Mutational analysis of a nanobody designed against a NIPSNAP protein

The target is a NIPSNAP protein, or possibly one domain of it, with the sequence: MLHLMYLYKPTLRARRDLTAFWQWVSDRDKWFYGRLSMAQNKRWYIRTVGEDDYCLEHYVSFADSEALGEYCKSVVELCEGPEWSNRYIEQQDWWDIMDYRLLTDAPLPVN

The binder is a 113-residue nanobody (VHH) that starts as: QVQLQESGGGLVQPGGSLRLSCAASGTTFRPLFMGWYRQAPGKERELVASILNDSITFYAESVEGRFTISRDNVKNTLYLQMNSLKPEDTAMYYCRDFQSNSWGQGTQVTVSS

Computed backbone of the complex, before any changes:
Amino acid sequence: MLHLMYLYKPTLRARRDLTAFWQWVSDRDKWFYGRLSMAQNKRWYIRTVGEDDYCLEHYVSFADSEALGEYCKSVVELCEGPEWSNRYIEQQDWWDIMDYRLLTDAPLPVN
Amino acid sequence: QVQLQESGGGLVQPGGSLRLSCAASGTTFRPLFMGWYRQAPGKERELVASILNDSITFYAESVEGRFTISRDNVKNTLYLQMNSLKPEDTAMYYCRDFQSNSWGQGTQVTVSS
Repeated sequence: MLHLMYLYKPTLRARRDLTAFWQWVSDRDKWFYGRLSMAQNKRWYIRTVGEDDYCLEHYVSFADSEALGEYCKSVVELCEGPEWSNRYIEQQDWWDIMDYRLLTDAPLPVN
Repeated sequence: QVQLQESGGGLVQPGGSLRLSCAASGTTFRPLFMGWYRQAPGKERELVASILNDSITFYAESVEGRFTISRDNVKNTLYLQMNSLKPEDTAMYYCRDFQSNSWGQGTQVTVSS
């Protein structure tokens, strides 16, 4: 499988009202992934410990490179759609996008 | 914040070639989704090509087979190789990081005899 990891840093506004922040994340997640059936095993993790640690790691998985290609095409189409500008402006109030990673399953060692 | 700077535009005859470059910088940020857009006078910006990381590519029908998007992850630079250029390819070309919605300032491509 292929995996995308998104790293987000919540803003001060988000950290001052975590209930509103996570409600916003949930609502955005439904919109963003609403037509992205190739996106599997969506997971959210919070980096803990220390004052620099309230960053979010978000993982999404794809069966193969074809599914990832369909995802990329669909995201570009979403970026051209009528909601993107408003959603982009809105997300700036809640988080900064810090990093991305593309990962694949490690091959099993020869034992 | 991602910062993007295009270069490589210019004047070229029909059938000619150009290679555009987009240098991406920012502290530790490495863009995953990038693309090239173009805007002809009096028209809206349109997507020309996009790439995930350095391997998964998509092209507008109008440029497929003529343009090639690629990326050097070591240099953090996005490229657009434009071959068999036509007058209708004349536009300001912009690179974009989709996730941060960052845009470059653009580089002009003019195709005329």

The site spans helical target residues, including L68, C72, K73, V75, V76, C79, E80, W84 and Y88, and the strand residues L4, Y6 and I97 to Y100. Numbering is sequential along each chain and follows no antibody scheme. All structures and binding changes described here are computational predictions, not experimental observations.

Round 1. The binder mutation Q99L alters CDR3 of the starting design, which has no reliable pose from which to read contacts. With the running best as the baseline, Q99L leaves predicted affinity about level. The mutant's placement is also uncertain, and the starting design stays.

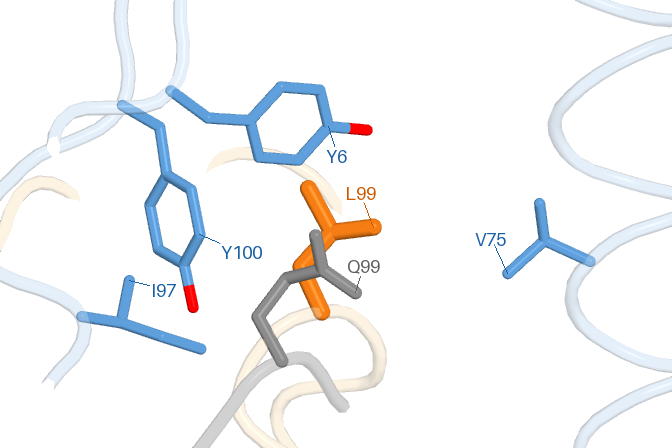
Binder mutation Q99L, with the old side chain in gray, the new one in orange, and target Y6, V75, I97 and Y100 in blue. Throughout, dashed lines are the polar contacts of just the one model drawn; some don't hold up in repeat predictions, and the text doesn't count them.

Round 2. F29L replaces a CDR1 phenylalanine whose partners cannot be assigned. The predicted binding verdict is steady. No dependable pose emerges, and the mutation is not kept.

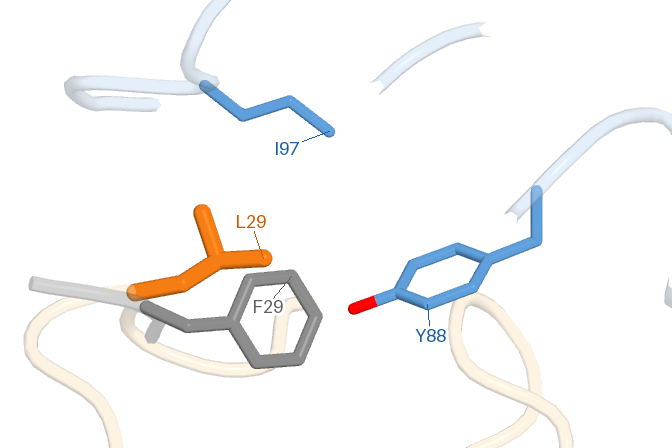
F29L, with the old binder overlaid on the new pose beside target Y88 and I97.

Round 3. F29M in CDR1 is combined with R96Y in CDR3; neither original residue has defined contacts. The pair seems to diminish modelled affinity and is dropped. The pose remains unresolved, and neither mutation can be singled out.

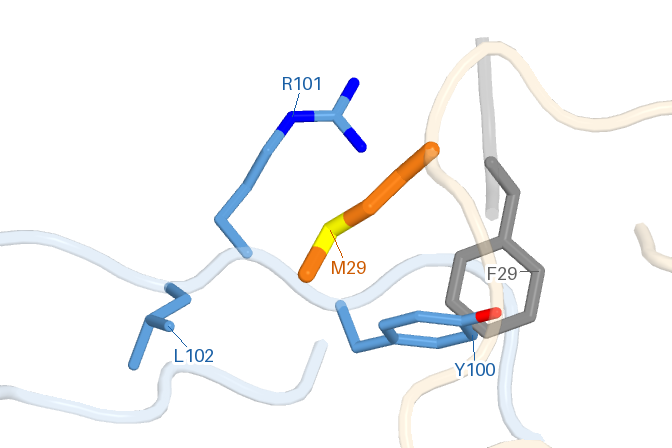
F29M, with the old binder overlaid on the new pose beside target Y100, R101 and L102.

Round 4. L32F and F33L exchange neighboring CDR1 residues, again without known partners. The computed affinity they confer roughly equals that of the running best. There is still no trustworthy interface to interpret, and the starting design stays.

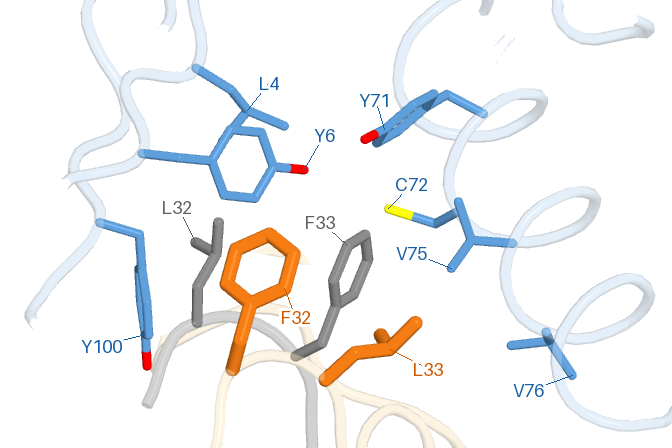
L32F and F33L, with target L4, Y6, C72, V75, V76 and Y100.

Round 5. F33L is made alone, at a CDR1 position with undetermined contacts. This variant has increased predicted affinity and becomes the running best. The binder now adopts a credible pose, with L33 against target V75 and V76. The smaller leucine plausibly fits this hydrophobic helix face better than phenylalanine, and comparison with round 4 suggests that L32F cancels the benefit.

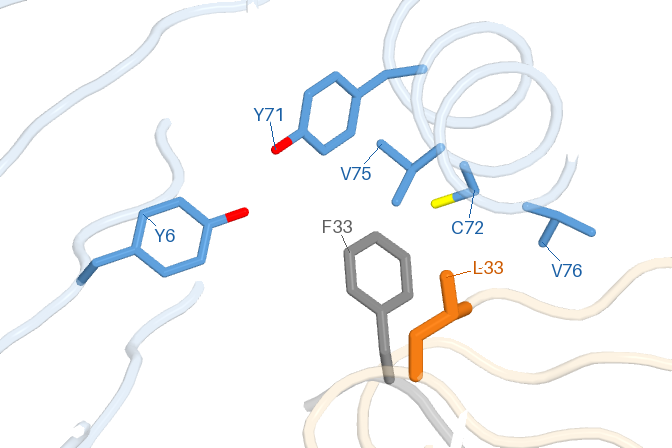
F33L, with target Y6, Y71, C72, V75 and V76.

Round 6. F98A truncates a CDR3 residue that rests on target V76 and C79 and makes a backbone hydrogen bond to W84. Against the running best, F98A lowers predicted affinity and is discarded. The pose becomes uncertain, probably because alanine cannot cover the nonpolar surface that the ring covers.

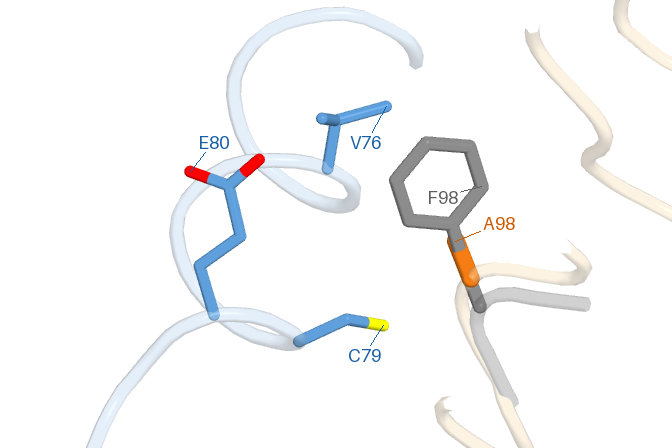
F98A, with target V76, C79 and E80.

Round 7. S55E puts a negative charge in CDR2, where serine only grazes target L102. Binding is predicted to hold steady, and serine stays. Glutamate likewise just brushes L102, consistent with a peripheral position. Elsewhere, binder Y37 gains contact with target E80, while binder R30 loses its salt bridge to target D99.

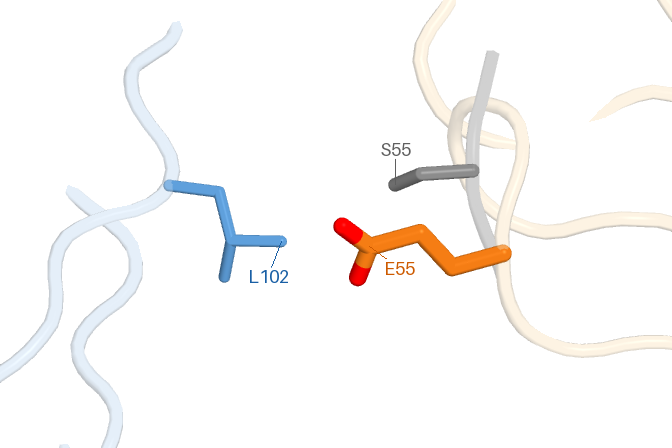
S55E, with target L102.

Round 8. L52I changes a CDR2 leucine lying against target C72 and L102. The mutation appears to diminish computed affinity and is not kept. The binder can no longer be placed reliably. Because the two residues are isomers, shape is the likely cause: isoleucine branches closer to the backbone.

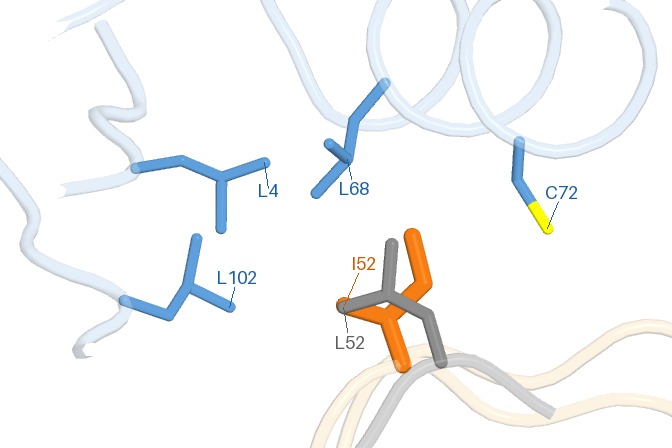
L52I, with target L4, L68, C72 and L102.

Round 9. L32Y replaces a CDR1 leucine touching target Y6 and Y100, and I56F a CDR2 isoleucine touching target L68. The predicted affinity of this pair trails that of the running best, so both are dropped. The pose is again ill-defined. Aromatic bulk may crowd either position, but the effects cannot be separated.

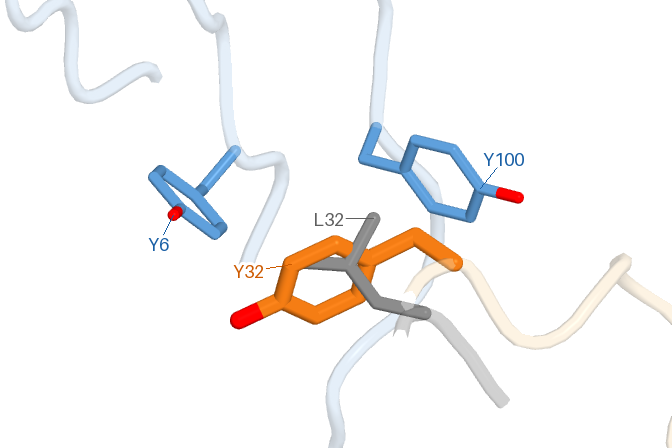
L32Y, with target Y6 and Y100.

Round 10. F58N removes a CDR2 ring lying across target G69, C72 and K73, and S100G removes a CDR3 side chain touching target Y88. The variant shows increased modelled affinity and becomes the running best. N58 retains contact with K73, and G100 forms a backbone hydrogen bond to Y88. Binder Y37 and L52 now meet target E80 and L68, respectively, and binder Q99 hydrogen-bonds to target Y6. In exchange, binder R30 loses its salt bridge to target D99 and its packing against Y100, and binder N53 loses a hydrogen bond to that tyrosine. Glycine may let the loop settle, and asparagine may suit the polar surroundings of K73, but neither mutation is tested alone.

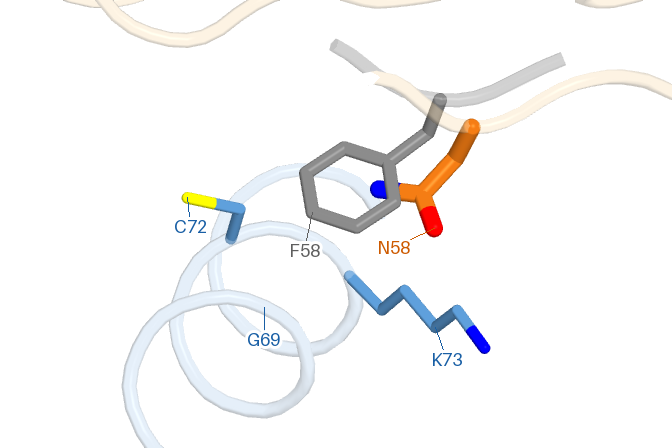
F58N, with target G69, C72 and K73.

Round 11. L52V shortens the CDR2 leucine, which now spans target L68 and C72. Relative to the running best, it lowers expected affinity, and leucine stays. V52 keeps C72 but loses L68; binder L32 also leaves target Y6, while binder Q99 gains target Y100. Together with L52I, this suggests that the position disfavors β-branched side chains.

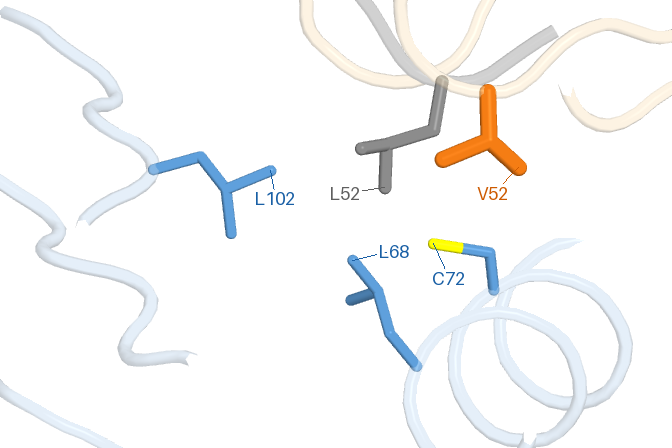
L52V, with target L68, C72 and L102.

Round 12. F29L is applied to the running best, in which this CDR1 phenylalanine lies along target M98, D99 and Y100. The predicted verdict is improved binding, and the mutation is carried forward. L29 keeps D99 and Y100 and trades M98 for I97, so leucine may fit this strand more snugly. Its neutrality in round 2 suggests that the benefit needs an established pose.

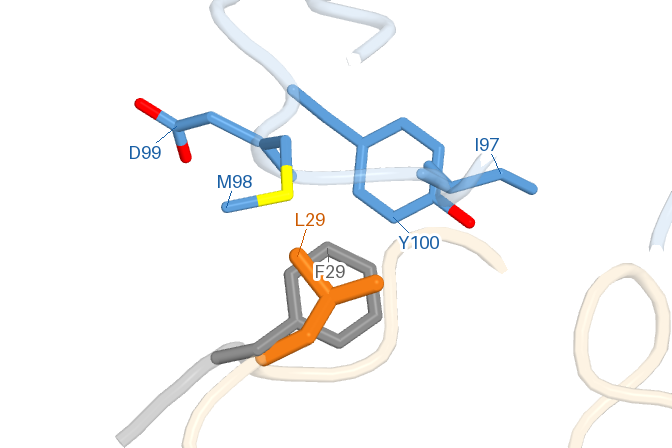
F29L, with target I97, M98, D99 and Y100.

Round 13. R96L replaces a CDR3 arginine that leans on target C79 and hydrogen-bonds to its backbone. It seems to diminish predicted affinity and is rejected. L96 finds no lasting partner, and binder G100 and N101 lose their hold on target Y88, although CDR1 gains contacts with target M98 and Y100. Arginine's reach and hydrogen-bond donors probably help secure CDR3, a reading compatible with round 3.

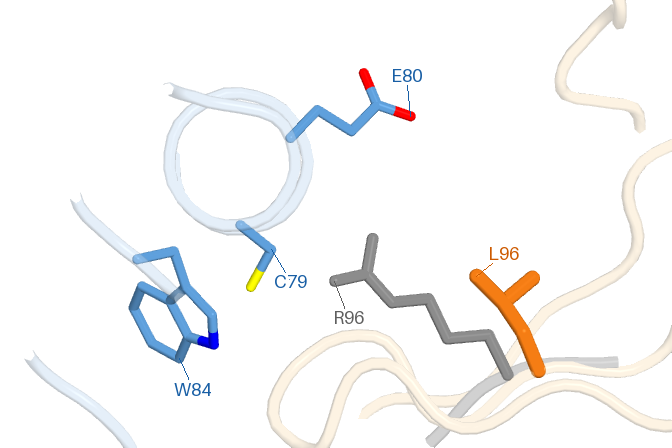
R96L, with target C79, E80 and W84.

Round 14. L52M substitutes an unbranched side chain for the CDR2 leucine on target L68 and C72. The computed affinity it confers about equals that of the running best, so leucine stays. M52 preserves those contacts and adds target Y71, while binder L33 gains target V76. Methionine apparently supplies adequate hydrophobic reach without β-branching, though the added contacts bring no clear benefit.

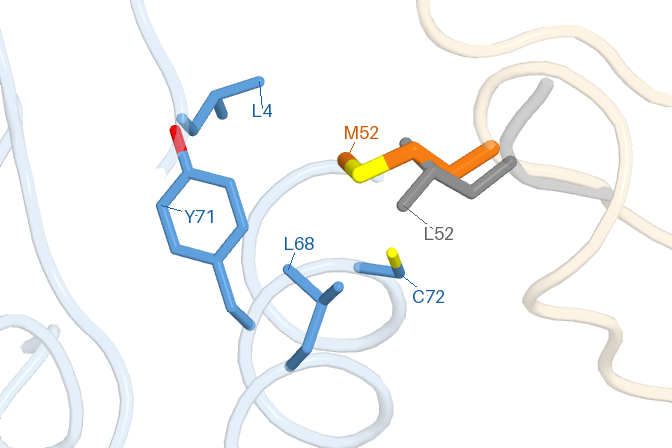
L52M, with target L4, L68, Y71 and C72.

Round 15. R30Y and L32S alter CDR1, where R30 sits near the like-charged target R101 and L32 contacts target L4 and Y100. The variant has decreased predicted affinity and is discarded. Both new residues make backbone hydrogen bonds to Y100, and S32 still touches it, but the L4 contact disappears. Binder L33 also loses target C72, while binder L29 gains target M98. Lost hydrophobic packing may outweigh any relief of charge repulsion, although neither mutation is isolated.

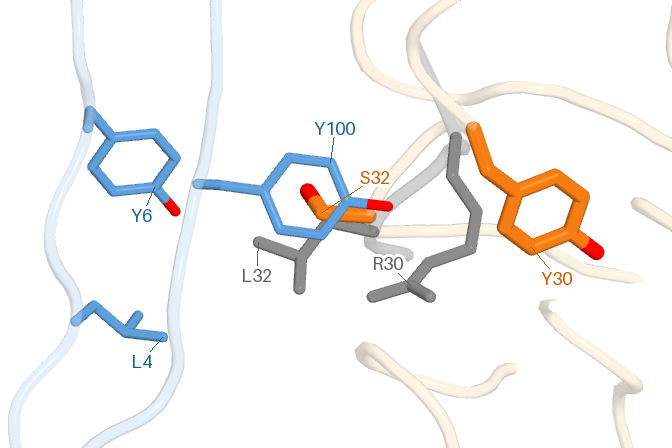
R30Y and L32S, with target L4, Y6 and Y100.

Round 16. Q99L is applied to the running best, in which this CDR3 glutamine hydrogen-bonds to target Y6 and touches V75. From that baseline, it raises predicted affinity greatly and is carried forward. L99 settles against target Y100, and binder L33 gains target V76. This largely aromatic region probably rewards nonpolar packing more than a hydrogen bond. The contrast with round 1 suggests that the gain depends on the intervening mutations.

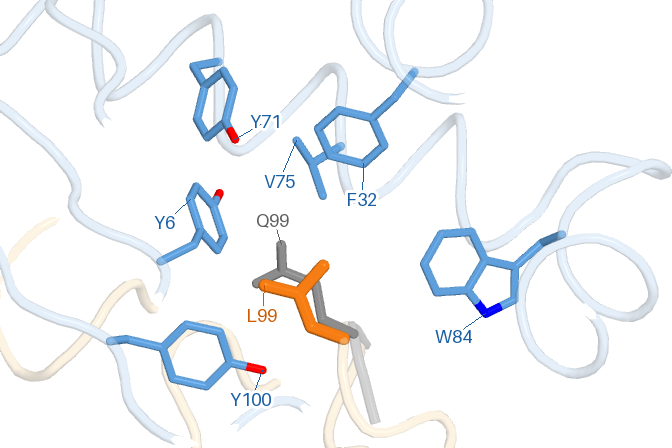
Q99L, with target Y6, F32, Y71, V75, W84 and Y100.

Round 17. L99K places a positive charge where the CDR3 leucine meets target Y100. The predicted verdict is sharply worsened binding, and leucine stays. K99 lies against target Y6 and hydrogen-bonds to Y6 and Y71, but loses Y100, and binder L33 loses target V76. The hydrogen bonds probably cannot repay the cost of taking a charged group out of water.

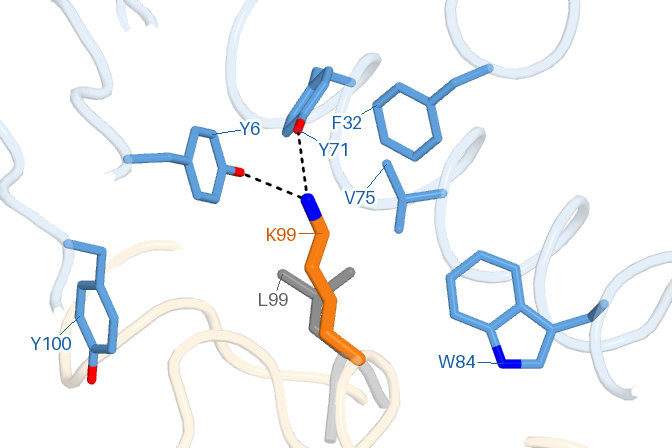
L99K, with target Y6, F32, Y71, V75, W84 and Y100.

The overall best design is that of round 16, carrying F29L, F33L, F58N, Q99L and S100G. It has a confidently modelled interface and is predicted to bind far better than the start. Its sequence is: QVQLQESGGGLVQPGGSLRLSCAASGTTLRPLLMGWYRQAPGKERELVASILNDSITNYAESVEGRFTISRDNVKNTLYLQMNSLKPEDTAMYYCRDFLGNSWGQGTQVTVSS

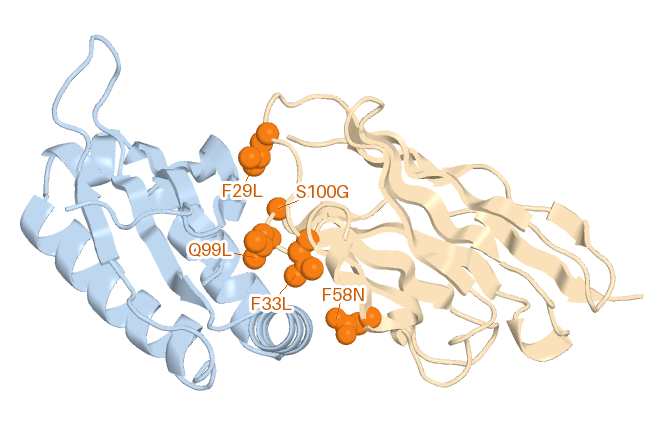
The final complex, with the target in pale blue, the binder in pale orange, and side chains that differ from the start as orange spheres.

Against this target, the predictions favor leucine-sized hydrophobic side chains across much of the interface. On the strands, binder L29, L32 and L99 gather around target Y100, with L29 also reaching I97 and L32 reaching L4. On the helical surface, binder L33 covers target C72, V75 and V76, binder L52 and I56 meet target L68, and binder F98 lays its ring on target V76 and C79. Hydrogen bonds complete the interface, from binder R96 to the target C79 backbone and from binder Y37, G100 and N101 to target E80, Y88 and W84, respectively. Binder N58 and G100 are supported only as a pair.

The predictions disfavor β-branching at binder position 52, where methionine is tolerated, and the loss of R96 or the F98 ring. At position 99, once the pose is established, glutamine and lysine fall far behind leucine despite their hydrogen bonds. Aromatic residues or serine at position 32 also look unfavorable, although that evidence comes only from paired mutations.